Engineer: How does a small binder grip a surface where greasy side chains sit among charges and exposed loop backbone? The target is a bacterial polysaccharide biosynthesis protein with a CapD-like domain.

Target sequence: MILPWWPPPPNGWWTRGTCCLRRRSKGSIGVPESFDLLDREPISFGGNPAFFCGQDVLVTGAAGTIGSALVRALRTAGVSVCGVDRRSADEVDSQGDLCDAAFLRGVLAGHSVIFHAAALKHVDRAELDPDLAWRINRDLVRDICDARQLGSRLLFVSTDKAAFPLGVMGQSKREAEGIVQGNGEQGPALVVRFPNILGSSDSVLPIWANQMSSDQPLTLTDPEATRWFLTESEAIDLLLAVCARGESGGIHVPQLGDSVSMADLLHRFLASHQRPDHPVKITGLRPGEKQHEVLFEHPPGRPSKISGVGLDQVDSEA

Starting minibinder: MKTFTLTDSQYEGYLNFLKSVENIEESYKNKEQAEEQKKLLTKSFIKNLKHFEDDGPPKYIVKID

Co-folded model of the target and the binder:
């Protein structure tokens, strides 16, 4: 019934007209299988890679889920892009450590647009090595803000965990948001908060897939837990839209309607693999883990000029 | 309860910490889990104060449990 969507690579995912309405031969409304898991319609933020044609684009974190998908999308559109990461990957054009000042200056030179997606994103790793988390998530952002070319456009990829942060990863990202917000004199300085990306390499779907293939119960932390999700293609659309049309100093947040029940997501995942009776184990919320994630510290936020995107700020009243 | 003298950057972080503490009851339905998380957040904030130290002399006096 539900076609397997995992783990196809995202190449052309959102550009191949996964407008699957016509592809669903049994009369179902055709959305990609990842939207069947989210039980919602795709959201369009109006991202357009053509805005970046004729510009020299830098993408940090280019070996990661978001960075690699962004590099591929920009390359497909004919945009001049340099992918940067410590790791080697097809999307990495310059391999090195951004925390090395000479390397950082070298890769920033000549780039009029910077997508900064490099981060220490794992909450547990940030707690085990907080000095490194602060170095990568906050100090590197300050170094980029200081060294980027005058007039260059900077987009900082933040996280929903920066809203009311409970741990080092969120705290360090929250401080980096403030640095970017204050950097508007250097050029457009934009923040976007991402929720969870469905199917990212370190997220719940790969974990559940591995547990199922290993004949282990699927783990669920809390049957009441809710989270916000974007697909990878929606995440790239959001990045392109905010970088092109965002408000300098704004914290941009996708307006995602209802949050997703993690229990419902797990059930839909099992049904999509034709395993509705596969065992589930409740593990309990870990320290620092919210029962319900939050996108806005100041809901409902202020509307932005970008469809489906709000700004996390209070109006003229505090 | 300990008294801290904070720089401008540390004080901004402290205000955000207070907002996070306030939000914990909305993030947890179980009061015992909420109290556990408040203790962990407070310890984490205190442990990470050093990461705000570079922006000038201390100007604010606060008490943190």

Analyst: It needs both nonpolar packing and well-placed hydrogen bonds. The binder has 65 residues, so every higher number here belongs to the target. Initially, its first helix lies against F164 and L166, the following loop meets E289 and K290, and its second helix runs from P287 to W134. All structures and effects here are computed predictions, not measurements.

Engineer: What is the net effect of Q33->L/K47->W on the starting design?

Analyst: A large predicted loss in binding. In the second helix, Q33 only grazes L285, and K47 only grazes P130. The variant cannot be placed reliably, and such faint contacts don't explain why.

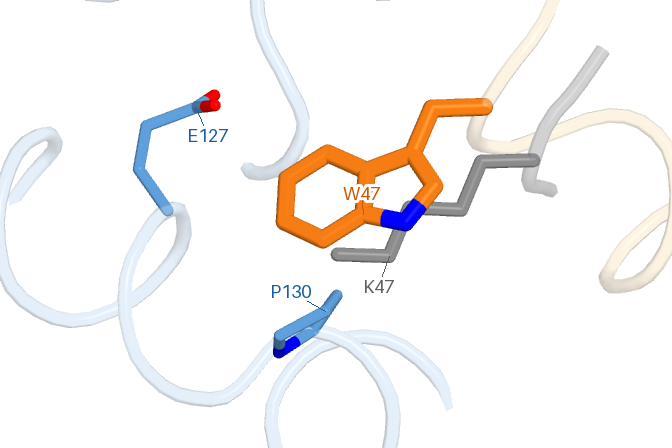
K47->W near target E127 and P130, with the old side chain gray, the new one orange and target residues blue. Here and below, any dashes link polar atoms that lie close in one sampled model; only those that persist from model to model count as bonds in the text.

Engineer: Following Q37->R/L40->G, how does the binder compare with the start?

Analyst: It is predicted to bind far worse. Q37 hydrogen-bonds to the G288 backbone and L40 rests on P287, while the variant has no dependable placement. Glycine may cost both packing and helix stability, though arginine could also contribute.

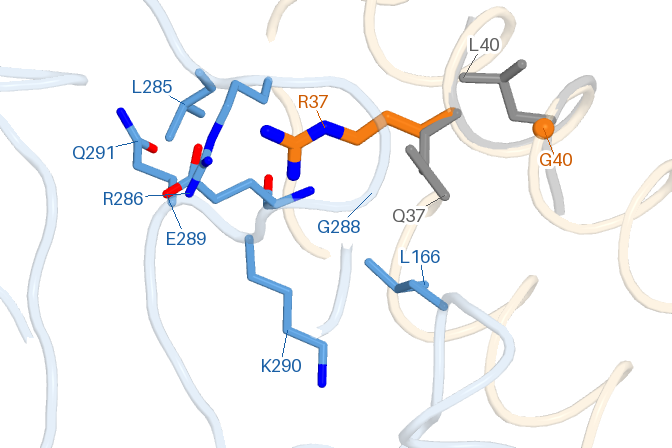
Q37->R/L40->G overlaid on the earlier pose, near target R286, G288 and E289.

Engineer: Is S20->F/Y28->S harmful or helpful?

Analyst: Very harmful, the prediction suggests. S20, in the first helix, touches F164 and bonds to the P165 backbone. The loop residue Y28 lies against L166, E289 and K290. No clear binding mode remains, perhaps because phenylalanine crowds a small space while serine gives up the ring's packing.

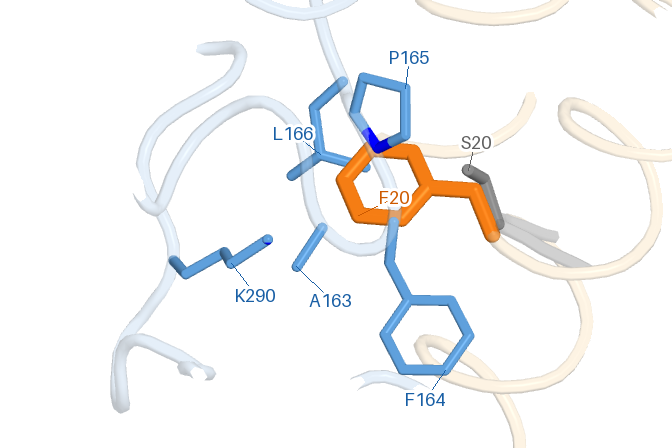
S20->F overlaid on the earlier pose, near target F164, P165 and L166.

Engineer: Verdict on Y28->N/Q33->I/L41->Y?

Analyst: Neutral as modelled, so the starting design stays. N28 trades tyrosine's contacts for Q291, and I33 only brushes D222 and L285. In the second helix, Y41 keeps leucine's L166 contact, reaches G167 and bonds to the G288 backbone. Gains there may offset losses at 28.

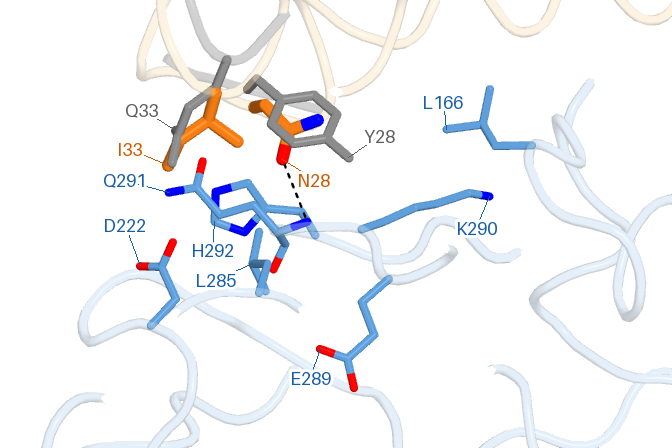
Y28->N/Q33->I near target D222, L285, K290 and Q291.

Engineer: How does K19->M/Y28->D look for binding?

Analyst: Poor; predicted binding deteriorates sharply. K19, in the first helix, leans on F164, and Y28 bonds to the E289 backbone. The variant's position is uncertain. Aspartate near E289 might be repelled, but neither mutation is isolated.

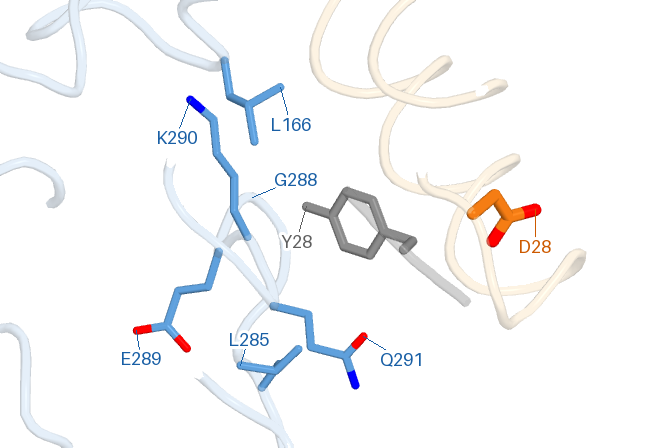
Y28->D near target L166, E289 and K290.

Engineer: What is the net effect of N23->Y?

Analyst: A predicted gain, making this the best design so far. Asparagine in the first helix touches only F164. Tyrosine keeps that contact, lies against K290 and hydrogen-bonds to the H292 backbone. Its reach and hydroxyl apparently bridge these target loops, outweighing the lost contact between S27 and K290.

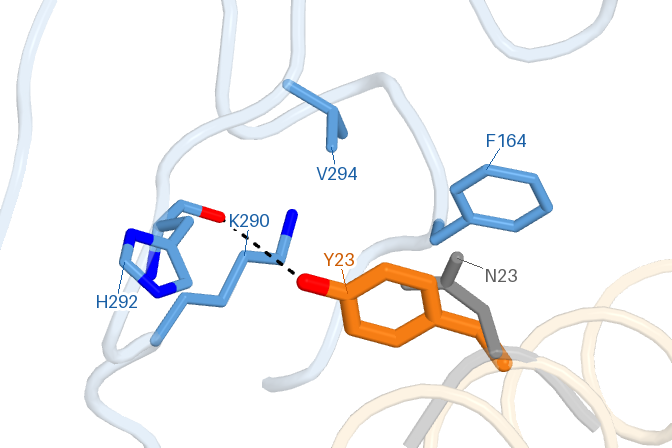
N23->Y near target F164, K290 and H292.

Engineer: Following L40->F/F52->Y, how does it compare with that design?

Analyst: It is expected to bind better, and both mutations carry forward. F40 extends leucine's P287 contact to E127 and G288. Y52, just past the second helix, sits against W134 and E175 as phenylalanine does. Hydrogen bonds also appear from S44 to Q171 and from N48 to W134. The broad ring at 40 may seat the helix better, but the credit belongs to the pair.

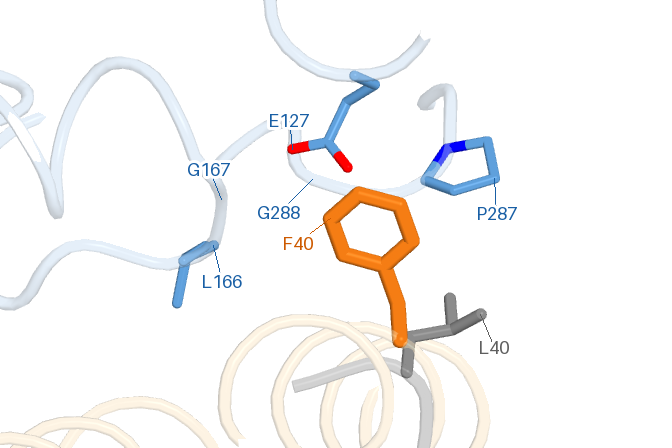
L40->F near target E127, P287 and G288.

Engineer: Is H51->Y harmful or helpful?

Analyst: Neither, by the prediction, so H51 stays. At the end of the second helix, histidine already contacts W134 and bonds to D131, with its backbone bonded to R138. Tyrosine adds P130 packing and a bond to the D131 backbone, without evident benefit.

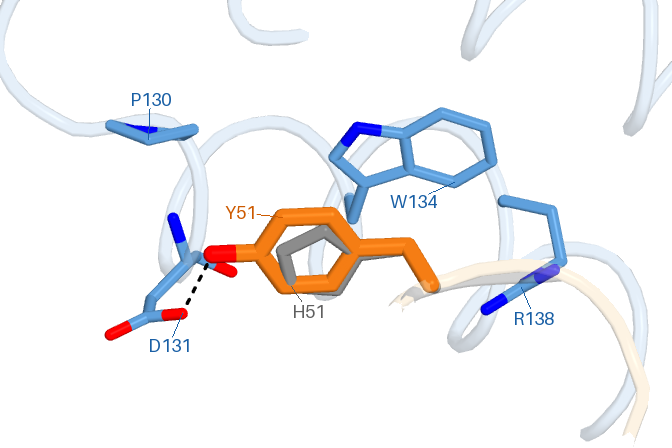
H51->Y near target P130, D131, W134 and R138.

Engineer: Verdict on S27->T/H51->Y?

Analyst: Predicted neutral, and not kept. Position 27, ending the first helix, merely skims Q291 with either side chain, and Y51 repeats its contacts. N16 gains a bond to R174, while S20 loses its packing with F164 and Y28 with Q291, possibly an even trade.

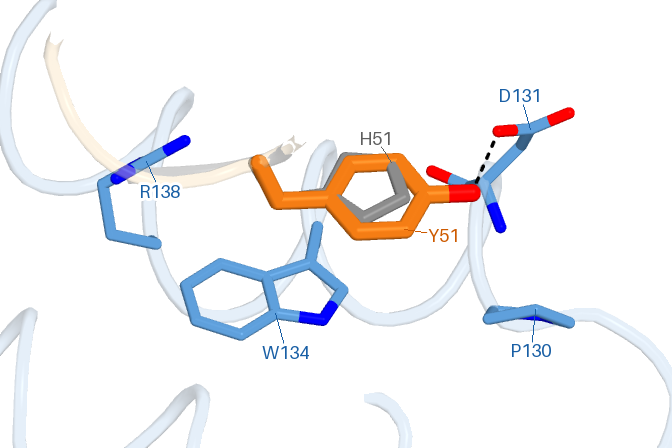
H51->Y beside target P130, D131, W134 and R138.

Engineer: How does N16->D/S20->I/H51->D look?

Analyst: Very poor for predicted binding. N16, in the first helix, is only marginally against R174 and E175, but S20 bonds to the P165 backbone and H51 to D131. With no trustworthy complex, the reasons are inferred: isoleucine lacks serine's hydroxyl, and D51 would face another acid.

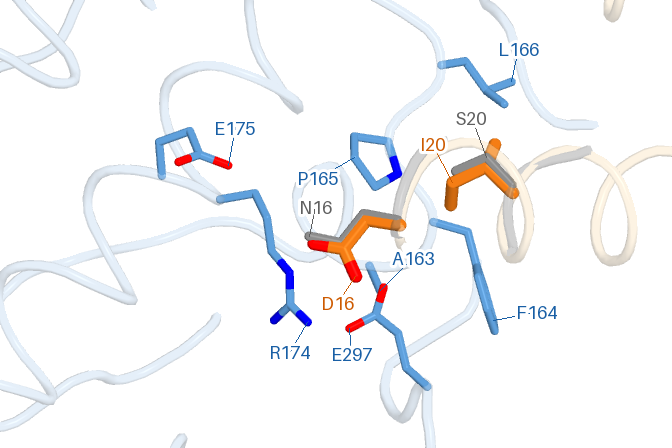
N16->D/S20->I overlaid on the earlier pose, near target F164, P165, R174 and E175.

Engineer: What is the net effect of S20->Q/H51->Y?

Analyst: A large computed loss. Q20 touches F164 and P165 but lacks serine's bond to the backbone. Contacts from K19 to F164, Y28 to Q291 and S44 to Q171 also disappear, while Y51 still holds D131 and W134. Since H51->Y alone is neutral, glutamine is the likely cause, probably too long for this spot.

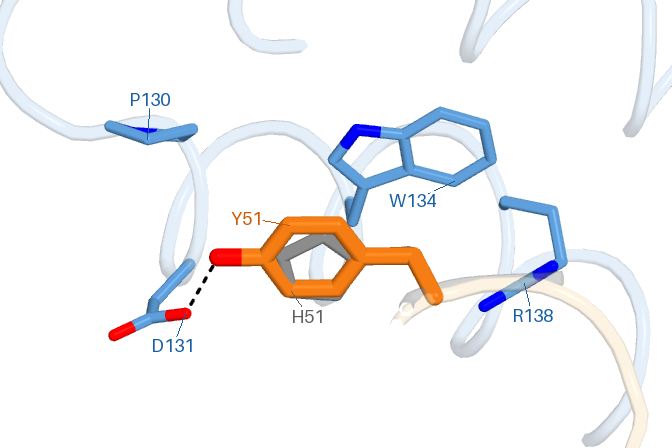
H51->Y with target P130, D131, W134 and R138.

Engineer: Following Q37->Y, how does it compare with the best design so far?

Analyst: It is predicted to bind worse. Glutamine bonds to the backbone of R286 and G288, whereas tyrosine bonds to that of L285 and R286, still touching P287. S20 loses F164 and S44 loses Q171, suggesting that the ring shifts the binder's seating.

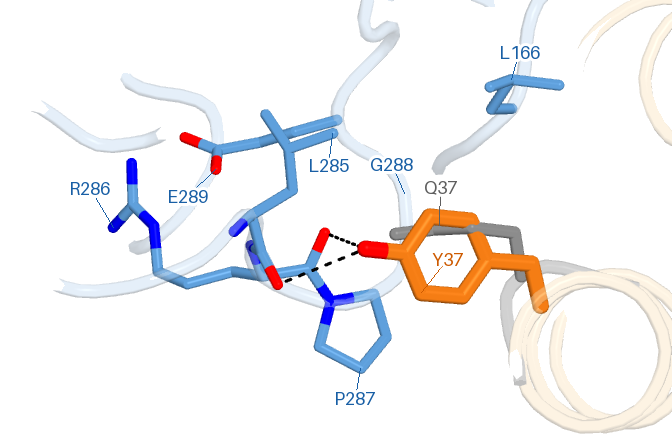
Q37->Y near target L285, R286, P287 and G288.

Engineer: Is F40->Y/S44->A/N48->W harmful or helpful?

Analyst: Severely harmful, as modelled. Along the second helix, F40 covers P287, S44 bonds to Q171 and N48 to W134. The variant finds no convincing fit. Alanine cannot make serine's bond and the larger rings may crowd the interface, but this step cannot separate those effects.

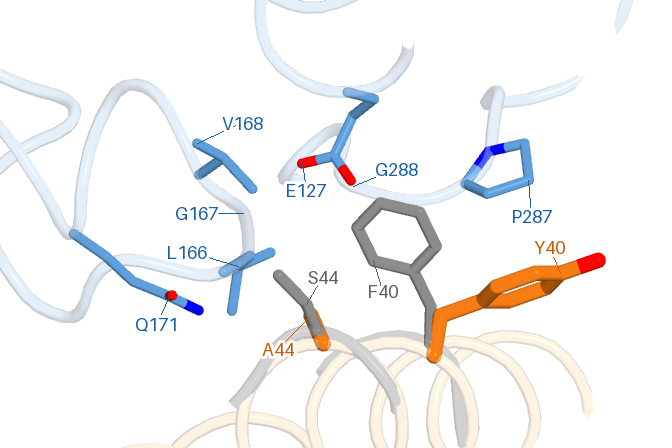
F40->Y/S44->A overlaid on the earlier pose, near target E127, Q171 and P287.

Engineer: Verdict on E12->Q/H51->Y/I61->T?

Analyst: Beneficial in the prediction, and all three carry forward. Y51 again adds P130 and the D131 backbone, and Q37 gains a bond to the E289 backbone. Position 12 in the first helix and 61 in the second strand have no lasting target contact before or after. With H51->Y neutral alone, the contacts leave this gain largely unexplained.

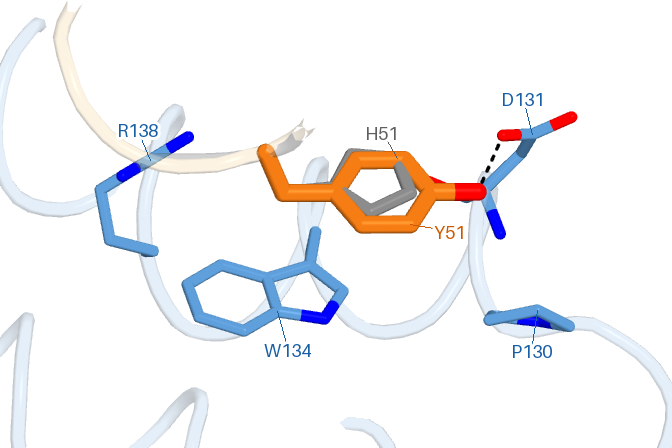
H51->Y alongside target P130, D131, W134 and R138.

Engineer: How does F40->V/L41->K/Y51->F look?

Analyst: Poor; expected binding falls steeply. F40 covers P287, L41 meets L166 and Y51 bonds to D131, while the variant has no reliable arrangement. Valine offers less surface, lysine brings charge to a greasy contact and phenylalanine lacks the hydroxyl. Any of these could contribute.

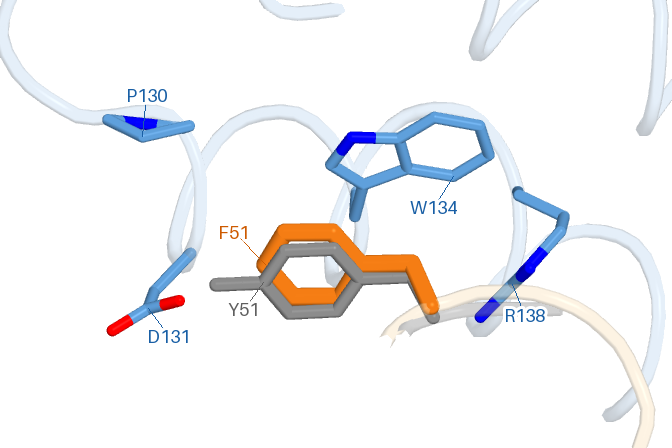
Y51->F near target P130, D131, W134 and R138.

Engineer: What is the net effect of Q37->W/N48->F?

Analyst: A large predicted loss. W37 spreads over L285 through G288 and keeps the E289 backbone bond, but drops those to R286 and G288. F48 leaves W134 for P130 and V168. Y28 also loses its packing, and K19 approaches the like-charged R174. Added bulk seems a poor substitute for these hydrogen bonds.

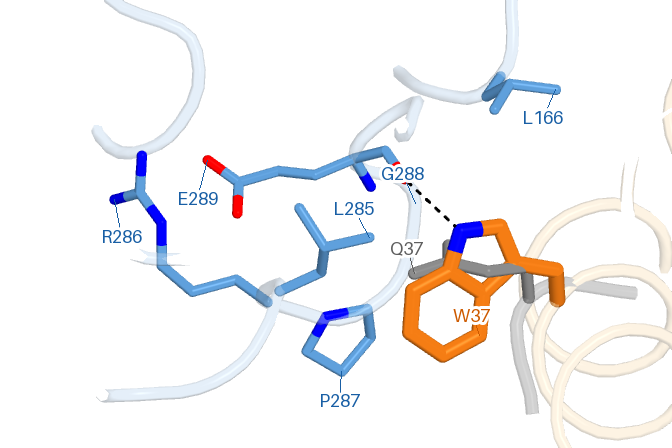
Q37->W near target L285, R286, P287, G288 and E289.

Engineer: Which design is best overall?

Analyst: The one carrying E12->Q/N23->Y/L40->F/H51->Y/F52->Y/I61->T. It is predicted to bind far better than the start, with a confidently modelled interface.

Final sequence: MKTFTLTDSQYQGYLNFLKSVEYIEESYKNKEQAEEQKKFLTKSFIKNLKYYEDDGPPKYTVKID

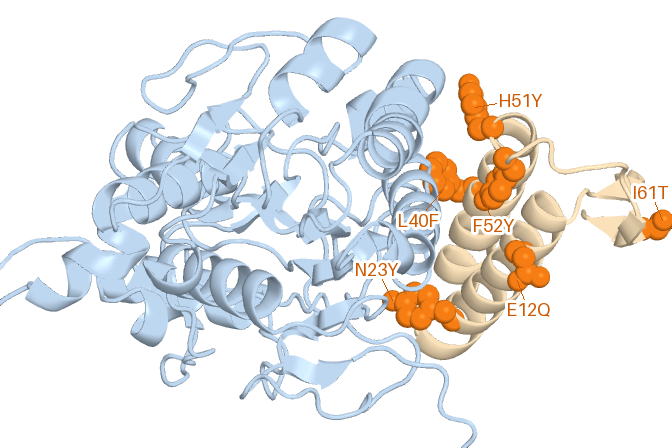
The final complex, with the target pale blue, the binder pale orange and side chains that differ from the start as orange spheres.

Engineer: What does this target want from a binder?

Analyst: The predictions favor aromatic packing interspersed with compact hydrogen-bonding side chains. Tyrosine at 23, spanning F164, K290 and H292, has the clearest individual support. F40 on P287 and Y52 on W134 are favored as a pair. Position 51 accepts histidine or tyrosine, both bonding to D131. I24 and L41 cover L166, Y28 lies along K290 and Q291, and E53 forms a salt bridge with R142.

Among these, the predictions favor keeping serine at 20 for the P165 backbone and glutamine at 37 for the backbone around G288. S44 and N48 supply bonds to Q171 and W134, though neither is varied alone. They disfavor bulky replacements at 20 and 37. More tentatively, because the evidence comes from combined mutations, they also disfavor a ring at 48, a small residue at 40, lysine at 41 and an acid at 28 or 51.